Redesigning a minibinder against a phage connector protein

The target is a phage gp6-like head-tail connector protein.

Target sequence: MLTVADVKLYLRIDEDITEDDVFIEESINAAITYIEQMTGKPYIDDPLYRRAVQYMVAHWYENREATSSKTFVHDLPFTLGPLIRHIALSKNYPSEET

Starting binder: MSRKIRIAFRQLSELGDDALEMDYEETIEVLKEVIKELAEKHPEYRYDFEKMLKDLKKRVAEHYAKQNN

A model of the two together, with the target as the first chain:
């Protein structure tokens, strides 16, 4: 599972610096929700899905002073579209049951 | 080189590192396809993405050579 601590390590934020922890936690949850909605595939902690979430969170963190939700889904890293598409289409990611 | 392209190269390198460290062969094949797709979508950087694909193939070969020791 991708945690706030994992994202902070990727962003090179010391564990003692907690100023952005809530923003990062909320971003992780929002990114998972967004990708689950776009793909129809529940989150699993494999390299592709984990990185897709992490990269989306890193994008929002680096642009956290931007003024609009357009930055939230607009101008995403070039890798995310292809990754999300592969998650949506891959048999390795089970669709939600029931 | 644009900032978004530099970010893409870094992210693809990180995905390659993860996939090789965890020995996820399917993820490596997906990554090769993503690199090819980005090369097509960004023709001004085609050479750079094709070089990245070549480097990834080299890293894969080196990884499996180590496993045979």
């Amino acid at each position: 599972m991708l945690t706030v601590a994992d994202v902070k390590l990727y962003l090179r934020i010391d564990e003692d610096i907690t100023e952005d922890d809530v923003f990062i936690e909320e971003s992780i949850n929002a990114a998972i929700t967004y990708i689950e909605q776009m793909t129809g595939k529940p989150y699993i902690d494999d390299p592709l899905y984990r990185r897709a979430v992490q990269y989306m969170v890193a994008h929002w963190y680096e642009n956290r002073e931007a003024t609009s939700s357009k930055t939230f889904v607009h101008d995403l890293p070039f890798t995310l579209g292809p990754l999300i598409r592969h998650i949506a289409l891959s048999k390795n990611y089970p669709s939600e049951e029931t | 080189m644009s900032r978004k392209i530099r970010i893409a190269f870094r992210q693809l390198s990180e995905l390659g590192d993860d996939a090789l460290e965890m020995d996820y062969e399917e993820t490596i094949e997906v990554l090769k396809e993503v690199i090819k797709e980005l090369a097509e979508k960004h023709p001004e950087y085609r050479y750079d993405f094709e070089k990245m694909l070549k480097d990834l193939k080299k890293r894969v070969a080196e990884h499996y050579a180590k496993q045979n020791n």

All structures and binding effects described here are computed, and none has been measured.

1. Would you agree that Q11M makes a better binder than the starting design? The prediction disagrees: it binds far worse. In the binder's first helix, Q11 rests against target Y55, shares a backbone hydrogen bond with it, and hydrogen-bonds to target T79. With methionine, no reliable bound arrangement emerges, which suggests that glutamine's polar amide matters. The starting design remains the current lead.

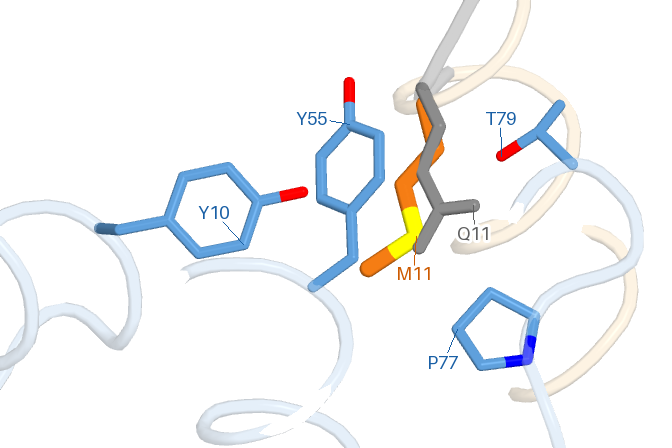
Q11M beside target Y10, Y55, P77 and T79, with the old side chain in gray, the new one in orange and target residues in blue. Dashes in these pictures mark polar contacts in a single prediction; the discussion ignores those that don't recur across predictions.

2. Is the A8M variant a stronger binder than the current lead, or a weaker one? A much weaker one, as modelled. A8, in the binder's first helix, only grazes target F78 and T79, and the variant cannot be placed on the target with confidence. There may be too little room for methionine.

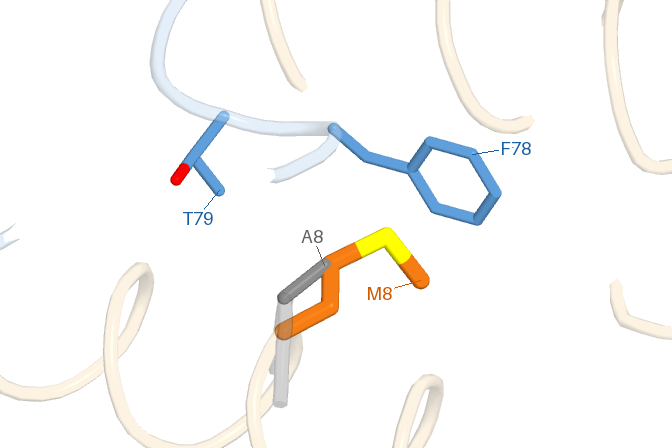
A8M with target F78 and T79.

3. What does K4R do to affinity? It leaves predicted affinity about where it was, so lysine stays. Near the start of the first helix, binder K4 lies against target D75 and F78, forms a salt bridge with D75, and hydrogen-bonds to the backbone of target L76. Arginine keeps everything but the salt bridge, so that pairing seems dispensable when the rest survives.

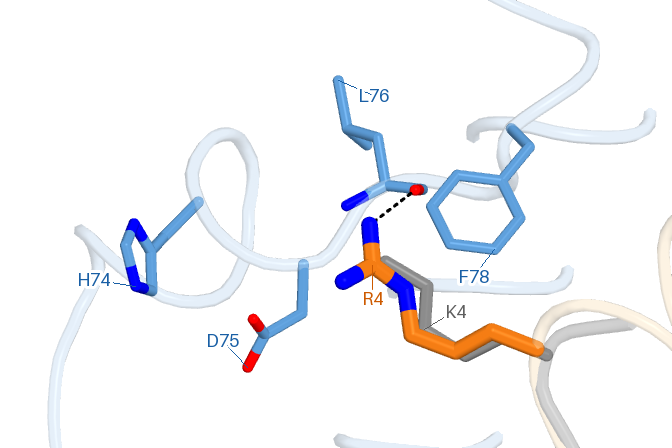
K4R with target H74, D75, L76 and F78.

4. Which way does binding move with R10W? Downward: it is predicted to deteriorate. Binder R10, in the first helix, brushes target Y10, while tryptophan finds no lasting partner. The contacts do little to explain the drop, since the binder even gains some packing elsewhere.

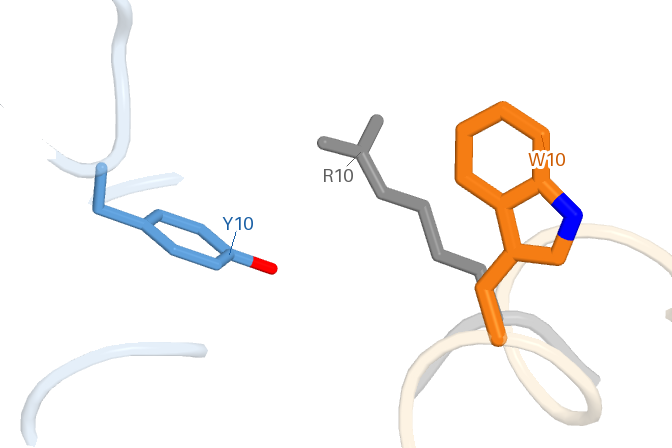
R10W on the binder, beside target Y10.

5. True or false: L38A boosts affinity? False; predicted affinity goes down. Binder L38, in the second helix, sits against target F78. Alanine still touches that ring, but binder K4 loses its hold on target F78 and L76, amid other gains and losses. The larger leucine probably helps organize this patch.

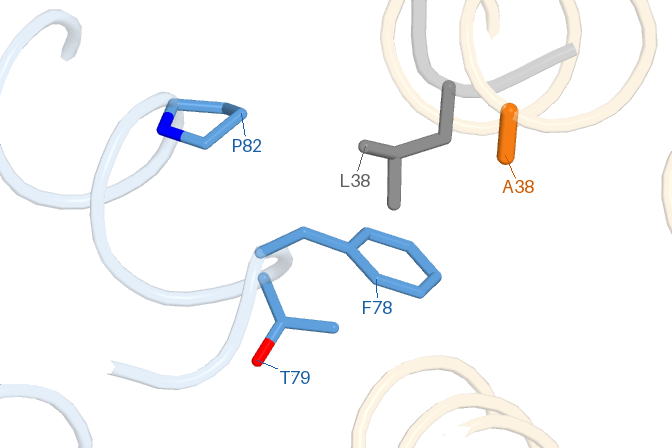
L38A with target F78, T79 and P82.

6. Is it fair to say E33R improves on the current lead? No, the two are predicted to be about equal, and the change is dropped. Binder E33, in the second helix, leans on target H86, whereas arginine makes no consistent contact. Either that interaction is worth little, or new packing by binder A8 and M22 offsets its loss.

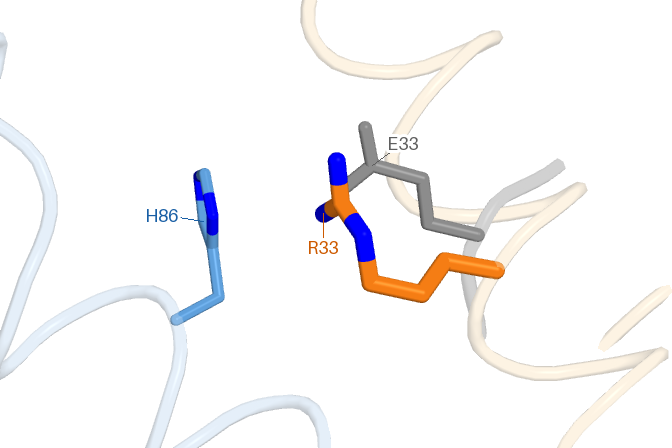
E33R with target H86.

7. Which describes the E37I variant, stronger or weaker? Far weaker, by prediction. From the second helix, binder E37 lies against target P82 and forms a salt bridge with target R85. Isoleucine leaves the binder without a convincing placement, perhaps because it has no charge to pair with that arginine.

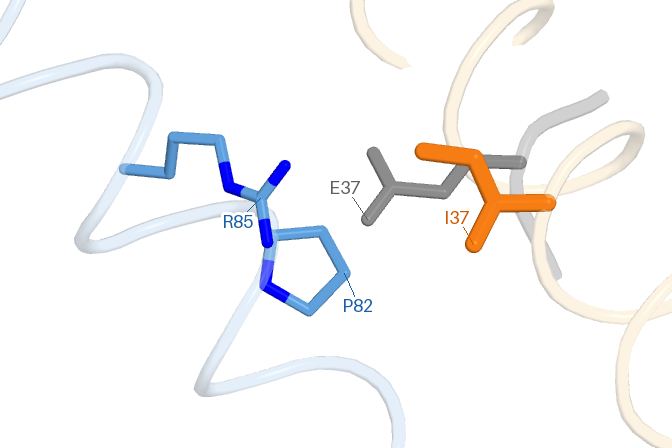
E37I with target P82 and R85.

8. A basic question: how does I5H affect affinity? It reduces the computed affinity. Both side chains reach target F78 from the first helix, but the more polar histidine is probably a poorer partner for a hydrophobic ring. Binder K4 also loses its hydrogen bond to target L76, though that need not be the cause.

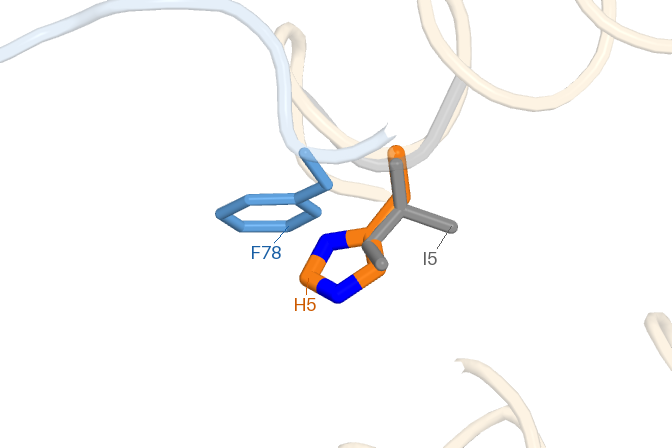
I5H with target F78.

9. In which direction does Q11V take binding? Steeply downward, in the prediction. Valine's side chain cannot reproduce glutamine's hydrogen bonding around target Y55 and T79, and no dependable complex appears. A long hydrophobic replacement and a short one now fare alike, strengthening the case for polar chemistry here.

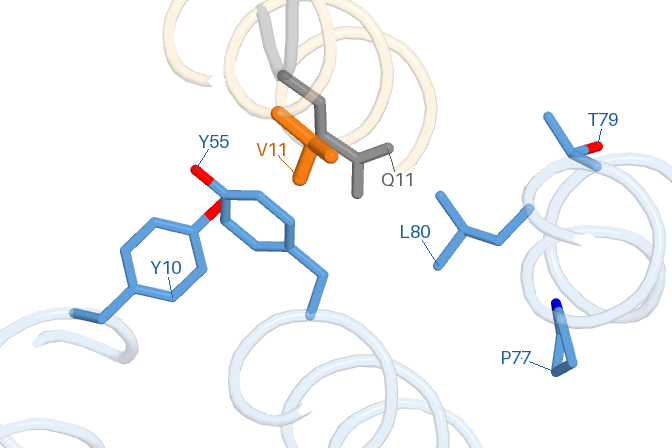
Q11V with target Y10, Y55, P77, T79 and L80.

10. Is it true that I5L raises affinity? No, predicted affinity stays roughly level, and isoleucine is kept. Leucine only skims target F78, but binder A8 and Y45 now settle against that ring. The hydrogen bond from binder K4 to target L76 disappears here too, so histidine's polarity looks the likelier explanation for trial 8.

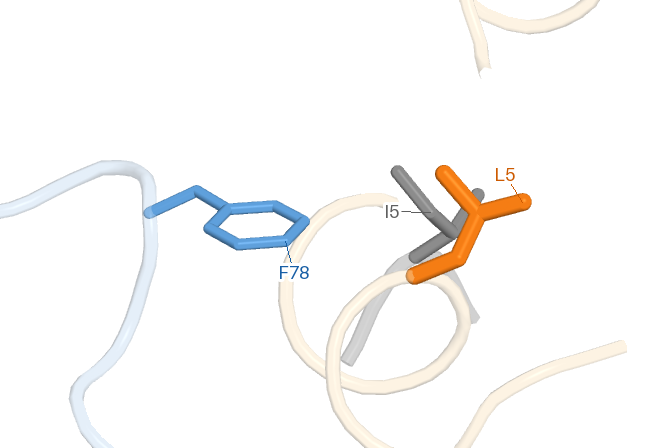
I5L with target F78.

11. Suppose someone claims D18S makes a better binder: should you agree? No, it is predicted to bind worse. In the first helix, binder D18 forms a salt bridge with target R51, which serine replaces with a hydrogen bond. Binder E14 and L15 also lose contacts around target Y10 and Y55. The charge pair may steady this whole stretch.

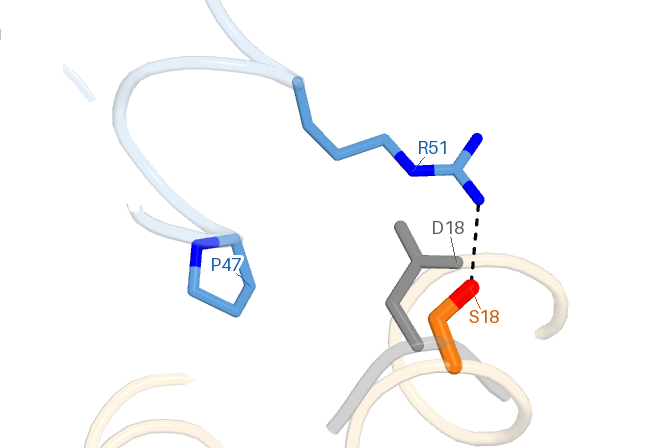
D18S with target P47 and R51.

12. Does K4V give a stronger binder or a weaker one? The modelled binder is much weaker. Valine still meets target F78 but gives up lysine's contacts with target D75 and L76. Since arginine is tolerated, the position appears to need a long, positively charged side chain.

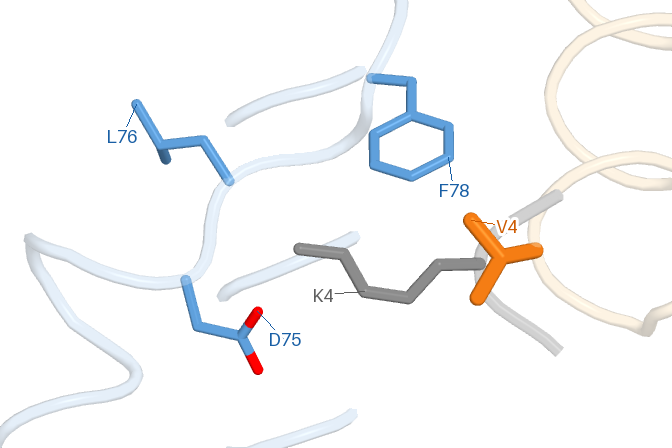
K4V with target D75, L76 and F78.

13. What happens to affinity with A8G? Predicted affinity falls sharply. Glycine removes the binder's methyl group near target F78 and T79, and the bound arrangement becomes uncertain. Glycine also tends to destabilize helices. Taken with A8M, this suggests that alanine is small enough to fit while still supporting the helix.

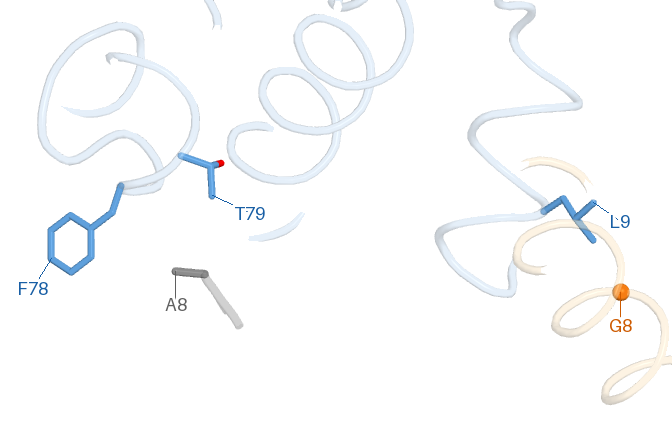
A8G with target L9, F78 and T79, the variant superimposed on the earlier design's pose.

14. Which way does A19V shift binding? Upward: predicted binding improves, and this variant becomes the current lead. Binder A19, late in the first helix, has no regular contact, whereas valine reaches target P47 and L48. Binder M22 and V34 also gain packing, although binder E26 loses its hydrogen bond to target N92. Covering more hydrophobic surface is the likely benefit.

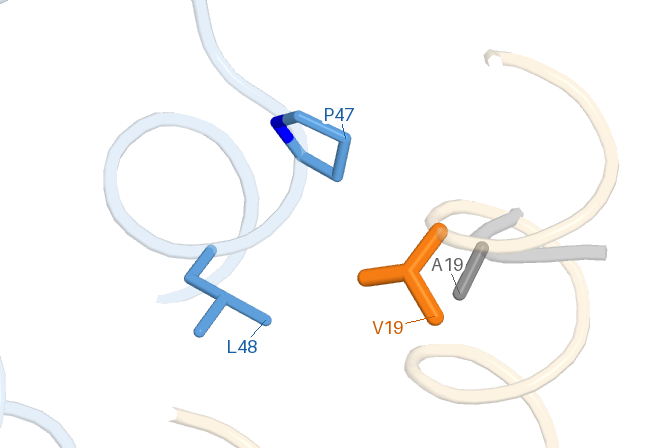
A19V with target P47 and L48.

15. True or false: adding V30F boosts affinity? True, computed affinity goes up, and the current lead now carries A19V and V30F. In the second helix, binder V30 touches target L48 and H86. Phenylalanine keeps those partners and extends to target P82 and L83, plausibly filling the space better. The binder also shifts, and its V19 loses contact with target P47 and L48, a reminder that contacts from successive changes do not simply add up.

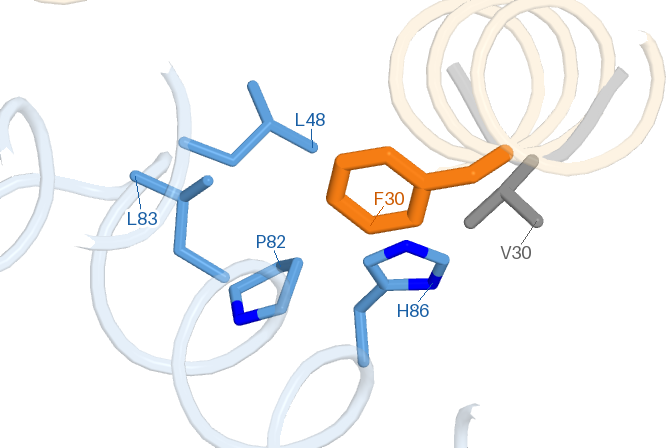
V30F with target L48, P82, L83 and H86, the old binder superimposed on the new pose.

16. Would you agree that L38A improves this new lead? The prediction says otherwise: it binds worse. Alanine retains contact with target F78, but binder K4 and I5 come away from that ring, and K4 loses its hydrogen bond to target L76. As in trial 5, leucine seems to support its neighbors.

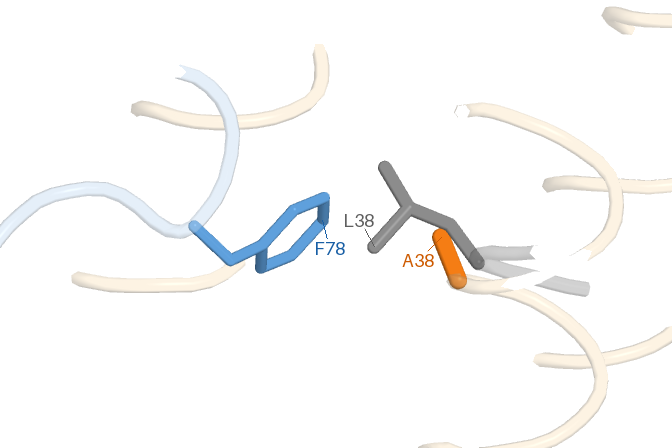
L38A with target F78.

17. Is the H42Y variant stronger or weaker than the current lead? Weaker, as predicted binding goes. Binder H42, in the loop after the second helix, rests on target F78, and so does tyrosine. The contacts do not explain the difference.

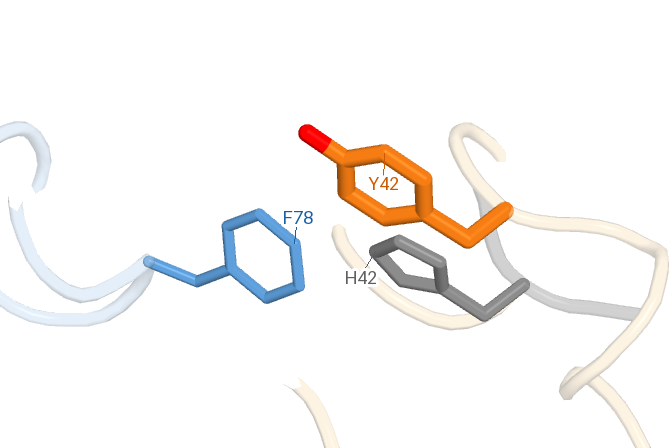
H42Y with target F78.

The best design overall carries A19V and V30F, and is predicted to bind far better than the start.

Final binder: MSRKIRIAFRQLSELGDDVLEMDYEETIEFLKEVIKELAEKHPEYRYDFEKMLKDLKKRVAEHYAKQNN

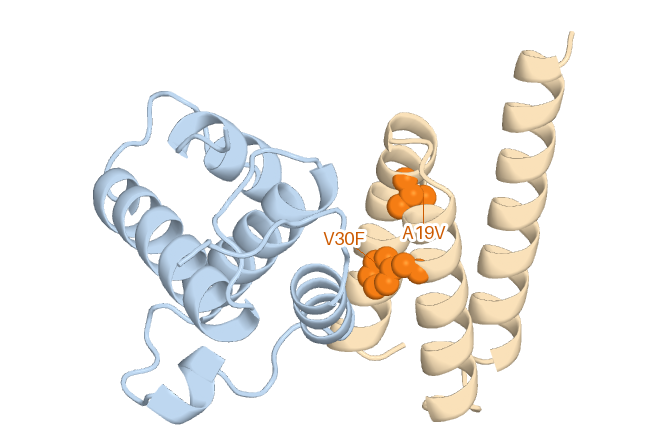
The final complex, with the target in pale blue, the binder in pale orange and the side chains changed by A19V and V30F as orange spheres.

So what does this target want from a binder? The predictions favor fuller hydrophobic coverage of the surface around target P47, L48, P82, L83 and H86. A large aromatic at binder position 30 suits it. Valine at position 19 helps before that aromatic arrives, though its contribution afterward is untested. Around target F78, they favor a branched hydrophobic residue at binder position 5, alanine at 8, leucine at 38 and histidine over tyrosine at 42.

They also favor keeping the binder's polar anchors: lysine or arginine at position 4 for target D75 and L76, glutamine at 11 for target Y55 and T79, and acidic residues at 18 and 37 for target R51 and R85. The largest predicted losses come from hydrophobic replacements at binder positions 4, 11 and 37, and from swapping A8 for methionine or glycine. Histidine at 5, tryptophan at 10, serine at 18 and alanine at 38 are also disfavored.